# Substitution by substitution: an antibody Fv against a minor capsid protein

The target is the minor capsid protein of Salinicoccus roseus, possibly a single domain of it.

Target sequence: MFVESLVNHINANTDLNVSMNIRTEDSVLLRIAPSSPDPFNMDMQHSKNFSFQILTKHSNQFLAYSWIEQISQLLHGLSYSDIQDDDYNLIVLEETTSPNFVETNSSNQHIYTAIYNAEIIRK

Starting Fv, numbered sequentially along each chain: VH: QVQLVESGGVVVQPGGSLRLSCAASGFTFSDHTMHWVRQAPGKGLEWVSLIYRGGYTGHYSDSVKGRFTISRDNSKNSLYLQMNSLRTEDTALYYCAKGRAEPRSIHAMDAWGQGTLVTVSS VL: QSVLTQPPSASGTPGQRVTISCSGSSAIYEYLDVNWYQHLPGTAPKLLIYSNNKRPSGVPDRFSGSKSGTSASLAISGLQSEDEADYYCAAFDFYIGTVFGGGTKLTVL

The predicted pose of the binder on its target:
Amino acid sequence: MFVESLVNHINANTDLNVSMNIRTEDSVLLRIAPSSPDPFNMDMQHSKNFSFQILTKHSNQFLAYSWIEQISQLLHGLSYSDIQDDDYNLIVLEETTSPNFVETNSSNQHIYTAIYNAEIIRK
Amino acid sequence: QVQLVESGGVVVQPGGSLRLSCAASGFTFSDHTMHWVRQAPGKGLEWVSLIYRGGYTGHYSDSVKGRFTISRDNSKNSLYLQMNSLRTEDTALYYCAKGRAEPRSIHAMDAWGQGTLVTVSS
Amino acid sequence: QSVLTQPPSASGTPGQRVTISCSGSSAIYEYLDVNWYQHLPGTAPKLLIYSNNKRPSGVPDRFSGSKSGTSASLAISGLQSEDEADYYCAAFDFYIGTVFGGGTKLTVL
């Protein structure tokens, strides 16, 4: 899946260990978020659109922020060919919500988020 | 057995350029963040640069930023350091070092080469 | 500027316990992991301790690490003549990179 290739790229080029699984410990989560209608389905082309959300949480607020800033910097510099996926090429990646504070949870972990939109096309 | 062999250290004039290489063997090179660390005569260790295992992101010490470029070729098990606008202060023994593969300890350098000597003098 | 400060020298006799300190100049060091290296001049440096207190395979258990606040410590028990070397602490921060301490020359009497 393209999203797994994206997670692998982030993990190969940062200090982080991003997962799509929710964890109780200090961690970085990537999850698929609601997005605009899929252009592939609307115009009969093979392109797809999806949004995803990064959530960092850490008991140290500075680290929770520095973790999401590290991902934001990597994704800003991303070239279309940087993601190696068997089925799809990346066309466009946009940061639709810049890193921002969400909450401190009941376990005293501070949570930051950023949201991205990706357009991919079948090879 | 892990081996890291640096090469390319020579005497150069200030303002010159030099490319260092590090040949890696005995481990899966593409799984590891790689580092350059230097030691000037009579001084301690100074970190120079790192490049993540993916090869697209690197970091530099302030002393070399804008002058040095780190790169890697995972197909050749090789790490490189392009050094431009060299200064006498860049005179040092340059070590290639391998980070641990575990995500939380990639900055712990658990194997090092013997170093290659760069001398910048007029 | 962020620095890690070590004593420039330390000494002990065989069998003694010796401790080498590493003090961070900034509050950020409270949150950063500390690694320790042994360096015999003329050889490659060697990782002794990572993640504050973990030993790589092949490092004797007489080497131990600890951290409290912005300060870290390397302890060497049962001191041996081959422990005579330079010792460096180091920490990585995303905004700074890796910072090495100034090094401690350990002399074994």

All structures and binding changes here are computational predictions, and none is confirmed by measurement.

## H:Thr57 to Val

H:Thr57 lies in CDR-H2 (H: and L: mark the binder's heavy and light chains; target residues have no prefix). It rests against Asn13 and hydrogen bonds to that residue's backbone. True or false: would the Val mutant outperform the starting design?

Prediction: True, it is expected to bind better.

H:Val57 has no steady target contact. The hydrogen bond from H:His107 to Asp15 and the contact between L:Tyr95 and Ser66 also disappear, so the contacts do not explain the gain. This mutant becomes the parent sequence, the best design so far and the base for further substitutions.

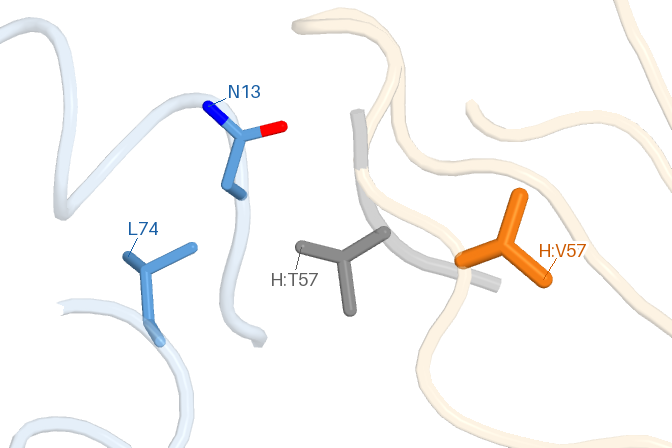
H:Thr57 to Val near Asn13 and Leu74, with the old side chain gray, the new one orange and target residues blue. These views use one predicted model apiece and draw its polar contacts as dashes; some don't hold up in repeat predictions, and the text doesn't count them.

## H:Gly54 to Ile

In CDR-H2, H:Gly54 shares a backbone-to-backbone hydrogen bond with Ala12. Is Ile a gain-of-affinity substitution here?

Prediction: No, computed affinity falls sharply.

The mutant cannot be placed confidently on the target. A bulky, branched side chain may prevent the close approach or loop shape that glycine allows. The parent sequence keeps its glycine.

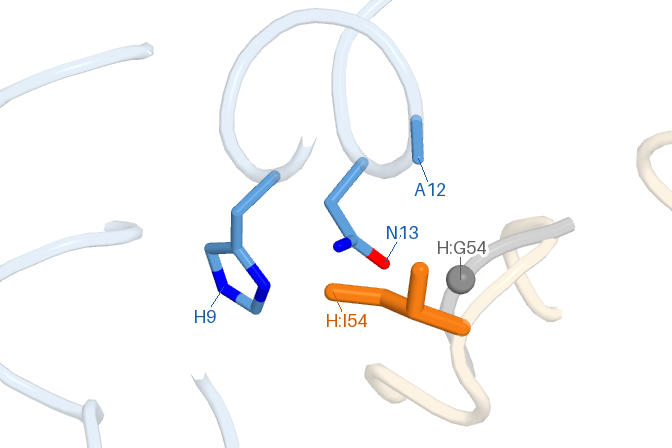
H:Gly54 to Ile, overlaid on the parent's pose beside His9, Ala12 and Asn13.

## H:Tyr56 to Leu, L:Phe92 to Leu and L:Tyr95 to Asp

H:Tyr56, in CDR-H2, lies against Asn13 and Leu74, and its backbone hydrogen bonds to Asn13. In CDR-L3, L:Phe92 grazes Asp15, while L:Tyr95 brushes Tyr65, Ser66 and Glu69. What impact do these substitutions have on binding strength?

Prediction: Modelled binding strength decreases greatly.

No reliable pose emerges, and the parent sequence stays. Asp near the acidic Glu69 could be repelled, but its effect cannot be separated from the loss of the aromatic rings.

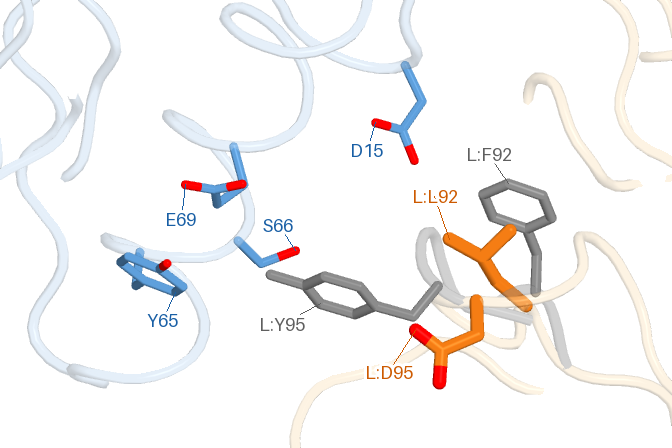
L:Tyr95 to Asp and L:Phe92 to Leu, overlaid on the parent's pose with Asp15, Tyr65, Ser66 and Glu69.

## H:Gly54 to Ser

Serine adds only a small side chain at H:Gly54, whose backbone pairs with that of Ala12. How does it affect the thermodynamic favorability of binding?

Prediction: Computed favorability goes down steeply.

The backbone of H:Ser54 bonds to Asn13 instead. Hydrogen bonds from H:Gly55 to Asn13 and from L:Tyr31 to Asn60 are lost. Since Ser and Ile both fare badly, the loop probably depends on glycine's size or backbone flexibility. Ser is not kept.

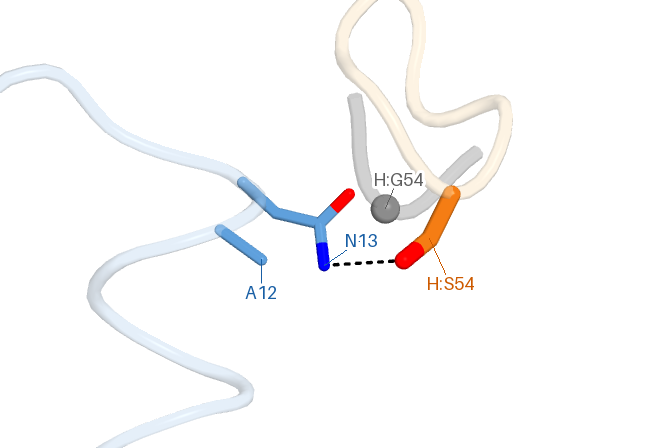
H:Gly54 to Ser beside Ala12 and Asn13.

## H:Tyr56 to Pro

H:Tyr56 contacts Asn13 and Leu74, bonding to Asn13 through its backbone. Is the Pro mutant a worse binder than the parent sequence?

Prediction: Yes, it is predicted to bind far worse.

H:Pro56 makes only a glancing contact with Asp82. Proline lacks a backbone NH and restricts loop geometry, either of which could cost the bond to Asn13. The parent sequence is unchanged.

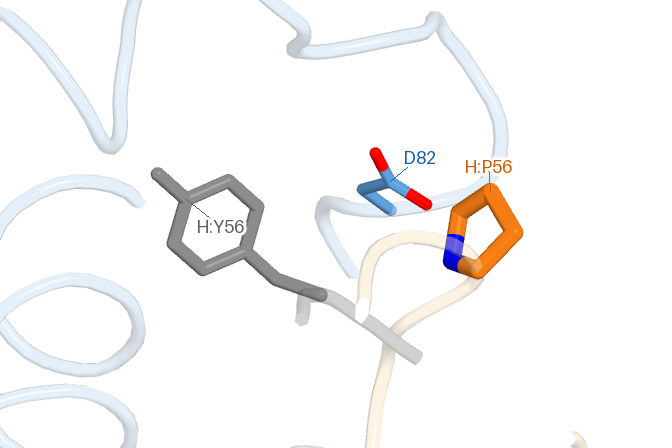
H:Tyr56 to Pro near Asp82, with the parent overlaid on the mutant's pose.

## H:Tyr56 to Asn, L:Phe92 to Leu and L:Phe94 to Tyr

H:Tyr56 meets Asn13 and Leu74, and L:Phe92 just reaches Asp15. L:Phe94, in CDR-L3, lies along a target helix at Glu69, Gln70 and Gln73. True or false: would this mutant outperform the parent sequence?

Prediction: False, it is expected to underperform by a wide margin.

H:Asn56 keeps the backbone bond to Asn13 and adds a side-chain bond, but leaves Leu74. L:Leu92 still grazes Asp15, and L:Tyr94 shifts to Asp15 and Leu63. Elsewhere, H:Tyr52 gains contact with Asp15, L:Ile28 with Leu63, and L:Tyr31 with His58. These contacts do not readily explain the drop or single out one substitution. None is carried forward.

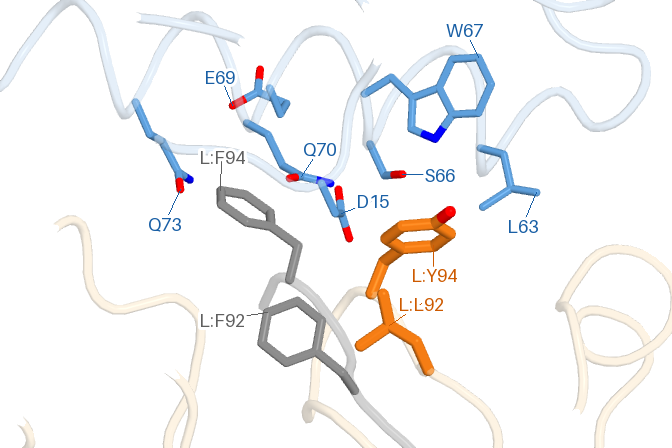
L:Phe94 to Tyr and L:Phe92 to Leu with Asp15, Leu63, Glu69, Gln70 and Gln73.

## H:Arg104 to Tyr

H:Arg104, in CDR-H3, has only a marginal contact with Asp15. Is Tyr a gain-of-affinity substitution?

Prediction: Yes, predicted affinity improves.

H:Tyr104 settles against Leu16, Asn17 and Trp67. Its backbone hydrogen bonds to Asp15, including a backbone-to-backbone pairing, and its hydroxyl bonds to the Asn17 backbone. The backbones of H:Ser105 and H:Ile106 also bond to Asp15, although L:Tyr31 loses its bond to Asn60.

A ring with a polar tip probably suits this mix of hydrophobic side chains and exposed backbone better than flexible, charged arginine does. H:Tyr104 joins the parent sequence.

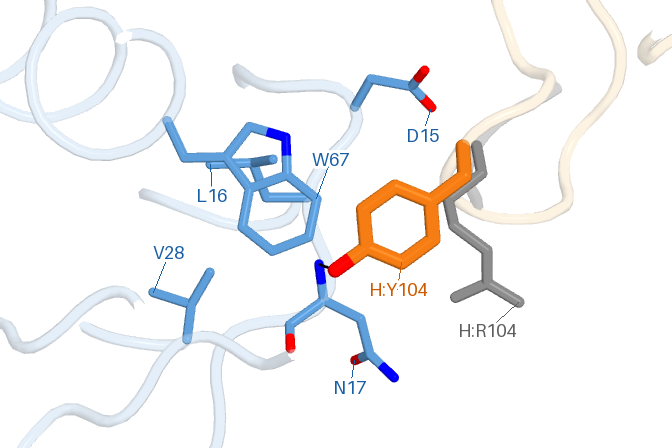
H:Arg104 to Tyr among Asp15, Leu16, Asn17, Val28 and Trp67.

## L:Phe94 to Met

The ring of L:Phe94 covers Glu69, Gln70 and Gln73. What impact does Met have on binding strength?

Prediction: Computed binding strength is essentially unaffected.

L:Met94 reaches the same residues plus Ser66, suggesting that a flexible nonpolar chain can cover this surface about as well as the ring. With no clear gain, the parent sequence stays.

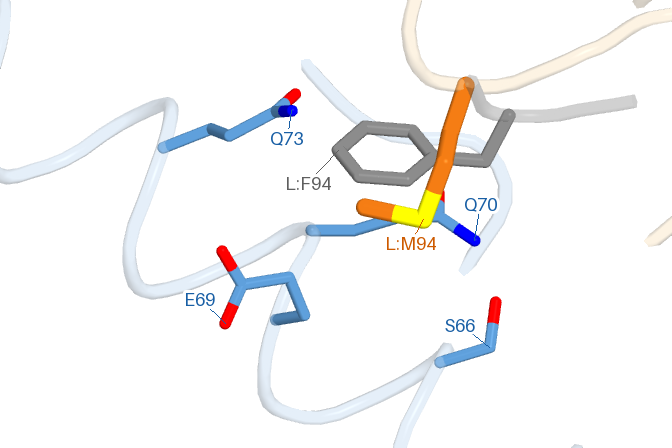
L:Phe94 to Met against Ser66, Glu69, Gln70 and Gln73.

## L:Tyr31 to Ala, L:Phe94 to Tyr and L:Tyr95 to Phe

L:Tyr31, in CDR-L1, touches Asn60, Phe62 and Leu63. L:Phe94 sits on Glu69, Gln70 and Gln73, and L:Tyr95 on Phe62. How do these substitutions affect the thermodynamic favorability of binding?

Prediction: Modelled favorability goes up.

L:Ala31 retains Phe62 and Leu63. L:Tyr94 hydrogen bonds to Asp15 and Trp67 and also contacts Ser66 and Gln70, while L:Phe95 spreads over Phe62, Tyr65, Ser66 and Glu69. H:Tyr104, H:Ser105 and H:Ile106 give up bonds to Asp15, though the backbone-to-backbone pairing survives.

The new hydroxyl may replace CDR-H3 as a partner for the Asp15 side chain. Still, credit belongs to the set, especially as L:Tyr94 also appears in an earlier, poorly performing combination. All three enter the parent sequence.

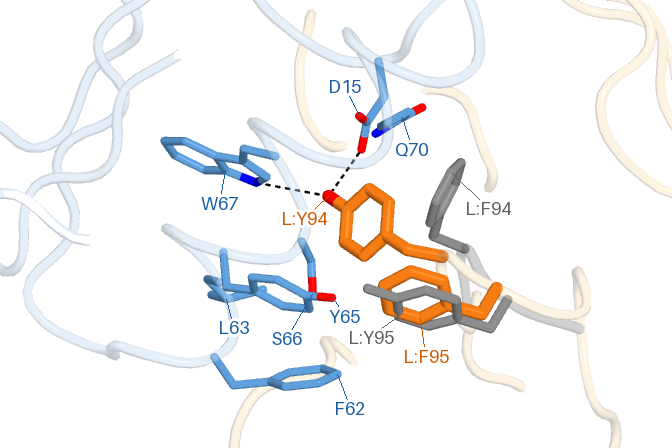
L:Phe94 to Tyr and L:Tyr95 to Phe with Asp15, Phe62, Tyr65, Ser66, Trp67 and Gln70.

## L:Ile28 to Leu

L:Ile28, in CDR-L1, leans on Phe62. Is the Leu mutant a worse binder than the parent sequence?

Prediction: No, it is expected to bind about the same.

L:Leu28 also meets Phe62, so this hydrophobic contact seems indifferent to where the side chain branches. The parent sequence keeps Ile.

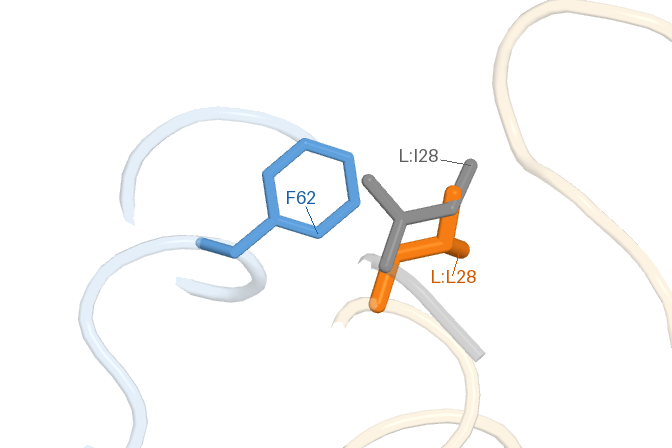
L:Ile28 to Leu beside Phe62.

## H:Tyr56 to Ile

H:Tyr56 still touches Asn13 and Leu74, with its backbone bonded to Asn13. True or false: would the Ile mutant outperform the parent sequence?

Prediction: False, the two roughly tie in predicted binding.

H:Ile56 preserves all of these interactions. Set beside the Pro result, this suggests that the backbone matters here and that an aromatic ring is optional. Tyr stays in the parent sequence.

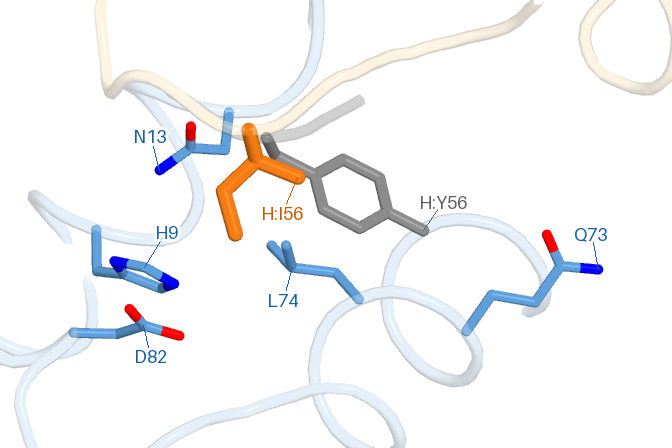
H:Tyr56 to Ile with His9, Asn13, Gln73, Leu74 and Asp82.

## H:Tyr52 to Ser, H:Tyr104 to Thr and L:Phe95 to Leu

H:Tyr52, in CDR-H2, rests on Asn13 and Thr14 and hydrogen bonds to Gln70. H:Tyr104 engages Asp15 through Asn17 along with Trp67, and L:Phe95 covers Phe62, Tyr65, Ser66 and Glu69. Do these substitutions bring a gain in affinity?

Prediction: No, they greatly reduce computed affinity.

The mutant has no dependable pose. Trading these rings for smaller side chains probably removes much of the close fit, though each one's share is unknown. The parent sequence stands.

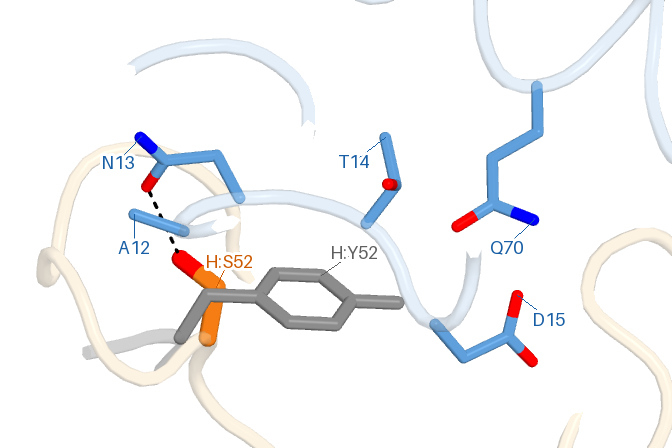
H:Tyr52 to Ser with Ala12, Asn13, Thr14, Asp15 and Gln70.

## H:Gly55 to Asp, H:Tyr56 to Leu and H:Pro103 to Thr

The backbones of H:Gly55 and H:Tyr56 both bond to Asn13, and H:Tyr56 also touches Leu74. H:Pro103, in CDR-H3, sits against Asn17. What impact do these substitutions have on binding strength?

Prediction: Expected binding strength drops sharply.

H:Asp55 only brushes Asn13. H:Leu56 keeps its backbone bond but lies against Asp82, and H:Thr103 skims Asp15 through Asn17. L:Tyr94 gains a bond to Gln73, while H:Tyr104 loses its Asp15 pairing and its hold on Asn17.

Glycine and proline often set loop shape, so replacing them may disturb both heavy-chain loops, but no substitution is isolated here. None is kept.

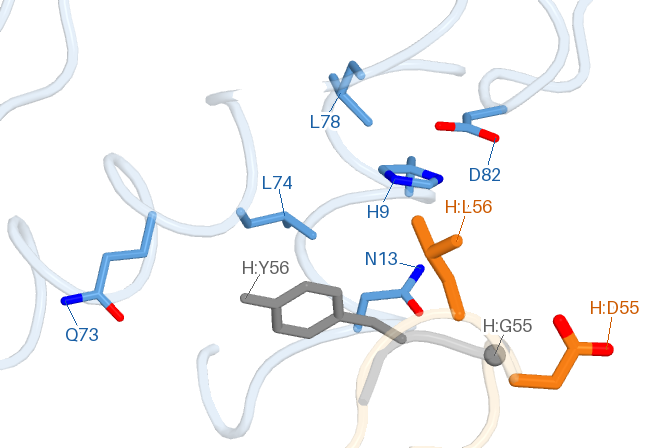
H:Tyr56 to Leu and H:Gly55 to Asp with His9, Asn13, Gln73, Leu74, Leu78 and Asp82.

## L:Phe95 to Lys

L:Phe95 lies across Phe62, Tyr65, Ser66 and Glu69. How does Lys affect the thermodynamic favorability of binding?

Prediction: Computed favorability is about the same.

L:Lys95 finds no lasting contact, even with the acidic Glu69. L:Tyr94 lets go of Trp67 and loses its bond to Asp15, while H:Tyr104, H:Ser105 and H:Ile106 regain their backbone bonds to Asp15. That exchange may offset the losses. The parent sequence keeps Phe.

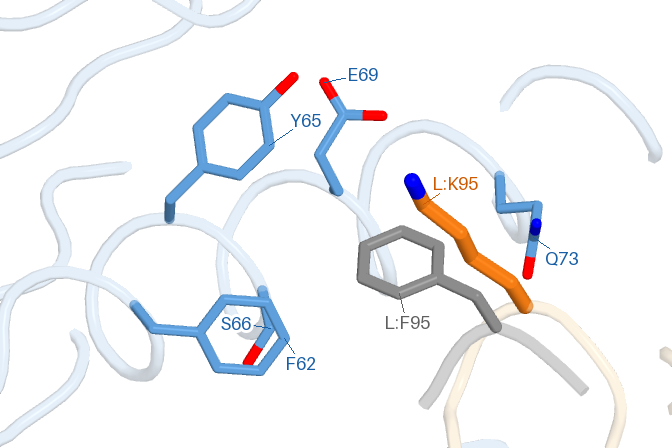
L:Phe95 to Lys with Phe62, Tyr65, Ser66, Glu69 and Gln73.

## The resulting design

The best design carries H:Thr57 to Val, H:Arg104 to Tyr, L:Tyr31 to Ala, L:Phe94 to Tyr and L:Tyr95 to Phe. It is predicted to bind far better than the start, with a confidently modelled interface.

Final Fv: VH: QVQLVESGGVVVQPGGSLRLSCAASGFTFSDHTMHWVRQAPGKGLEWVSLIYRGGYVGHYSDSVKGRFTISRDNSKNSLYLQMNSLRTEDTALYYCAKGRAEPYSIHAMDAWGQGTLVTVSS VL: QSVLTQPPSASGTPGQRVTISCSGSSAIYEALDVNWYQHLPGTAPKLLIYSNNKRPSGVPDRFSGSKSGTSASLAISGLQSEDEADYYCAAFDYFIGTVFGGGTKLTVL

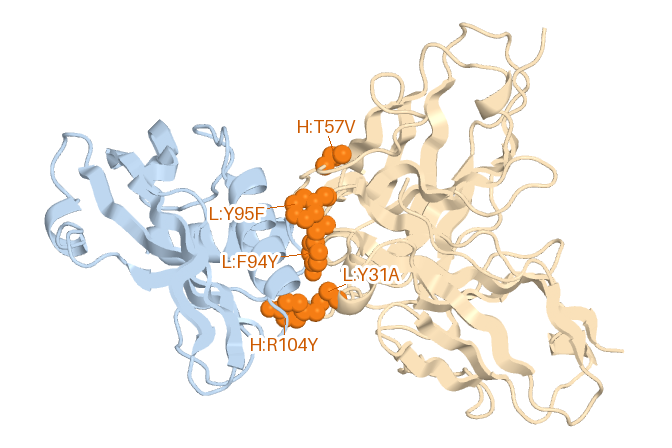
The final complex, with the target pale blue, the binder pale orange and the substituted side chains as orange spheres.

## What this target wants from a binder

The predictions favor heavy-chain loops that follow the target from Asn11 to Asn17 with backbone hydrogen bonds. That means glycine at H:54 and a residue at H:56, such as Tyr or Ile, that keeps the Asn13 bond and reaches Leu74. They favor Tyr at H:104, fitted against Leu16, Asn17 and Trp67, and Val over Thr at H:57, for reasons the contacts leave open.

On the light chain, they favor L:Ala31, L:Tyr94 and L:Phe95 together, presenting nonpolar side chains to Phe62 and a hydroxyl to Asp15 and Trp67. Leu is tolerated at L:28, and Lys at L:95.

They argue against adding a side chain at H:54, placing proline at H:56, or removing several interface rings at once. H:Tyr52, H:Gly55, H:Pro103 and L:Phe92 are sensible to keep, although the evidence for each comes only from combined substitutions.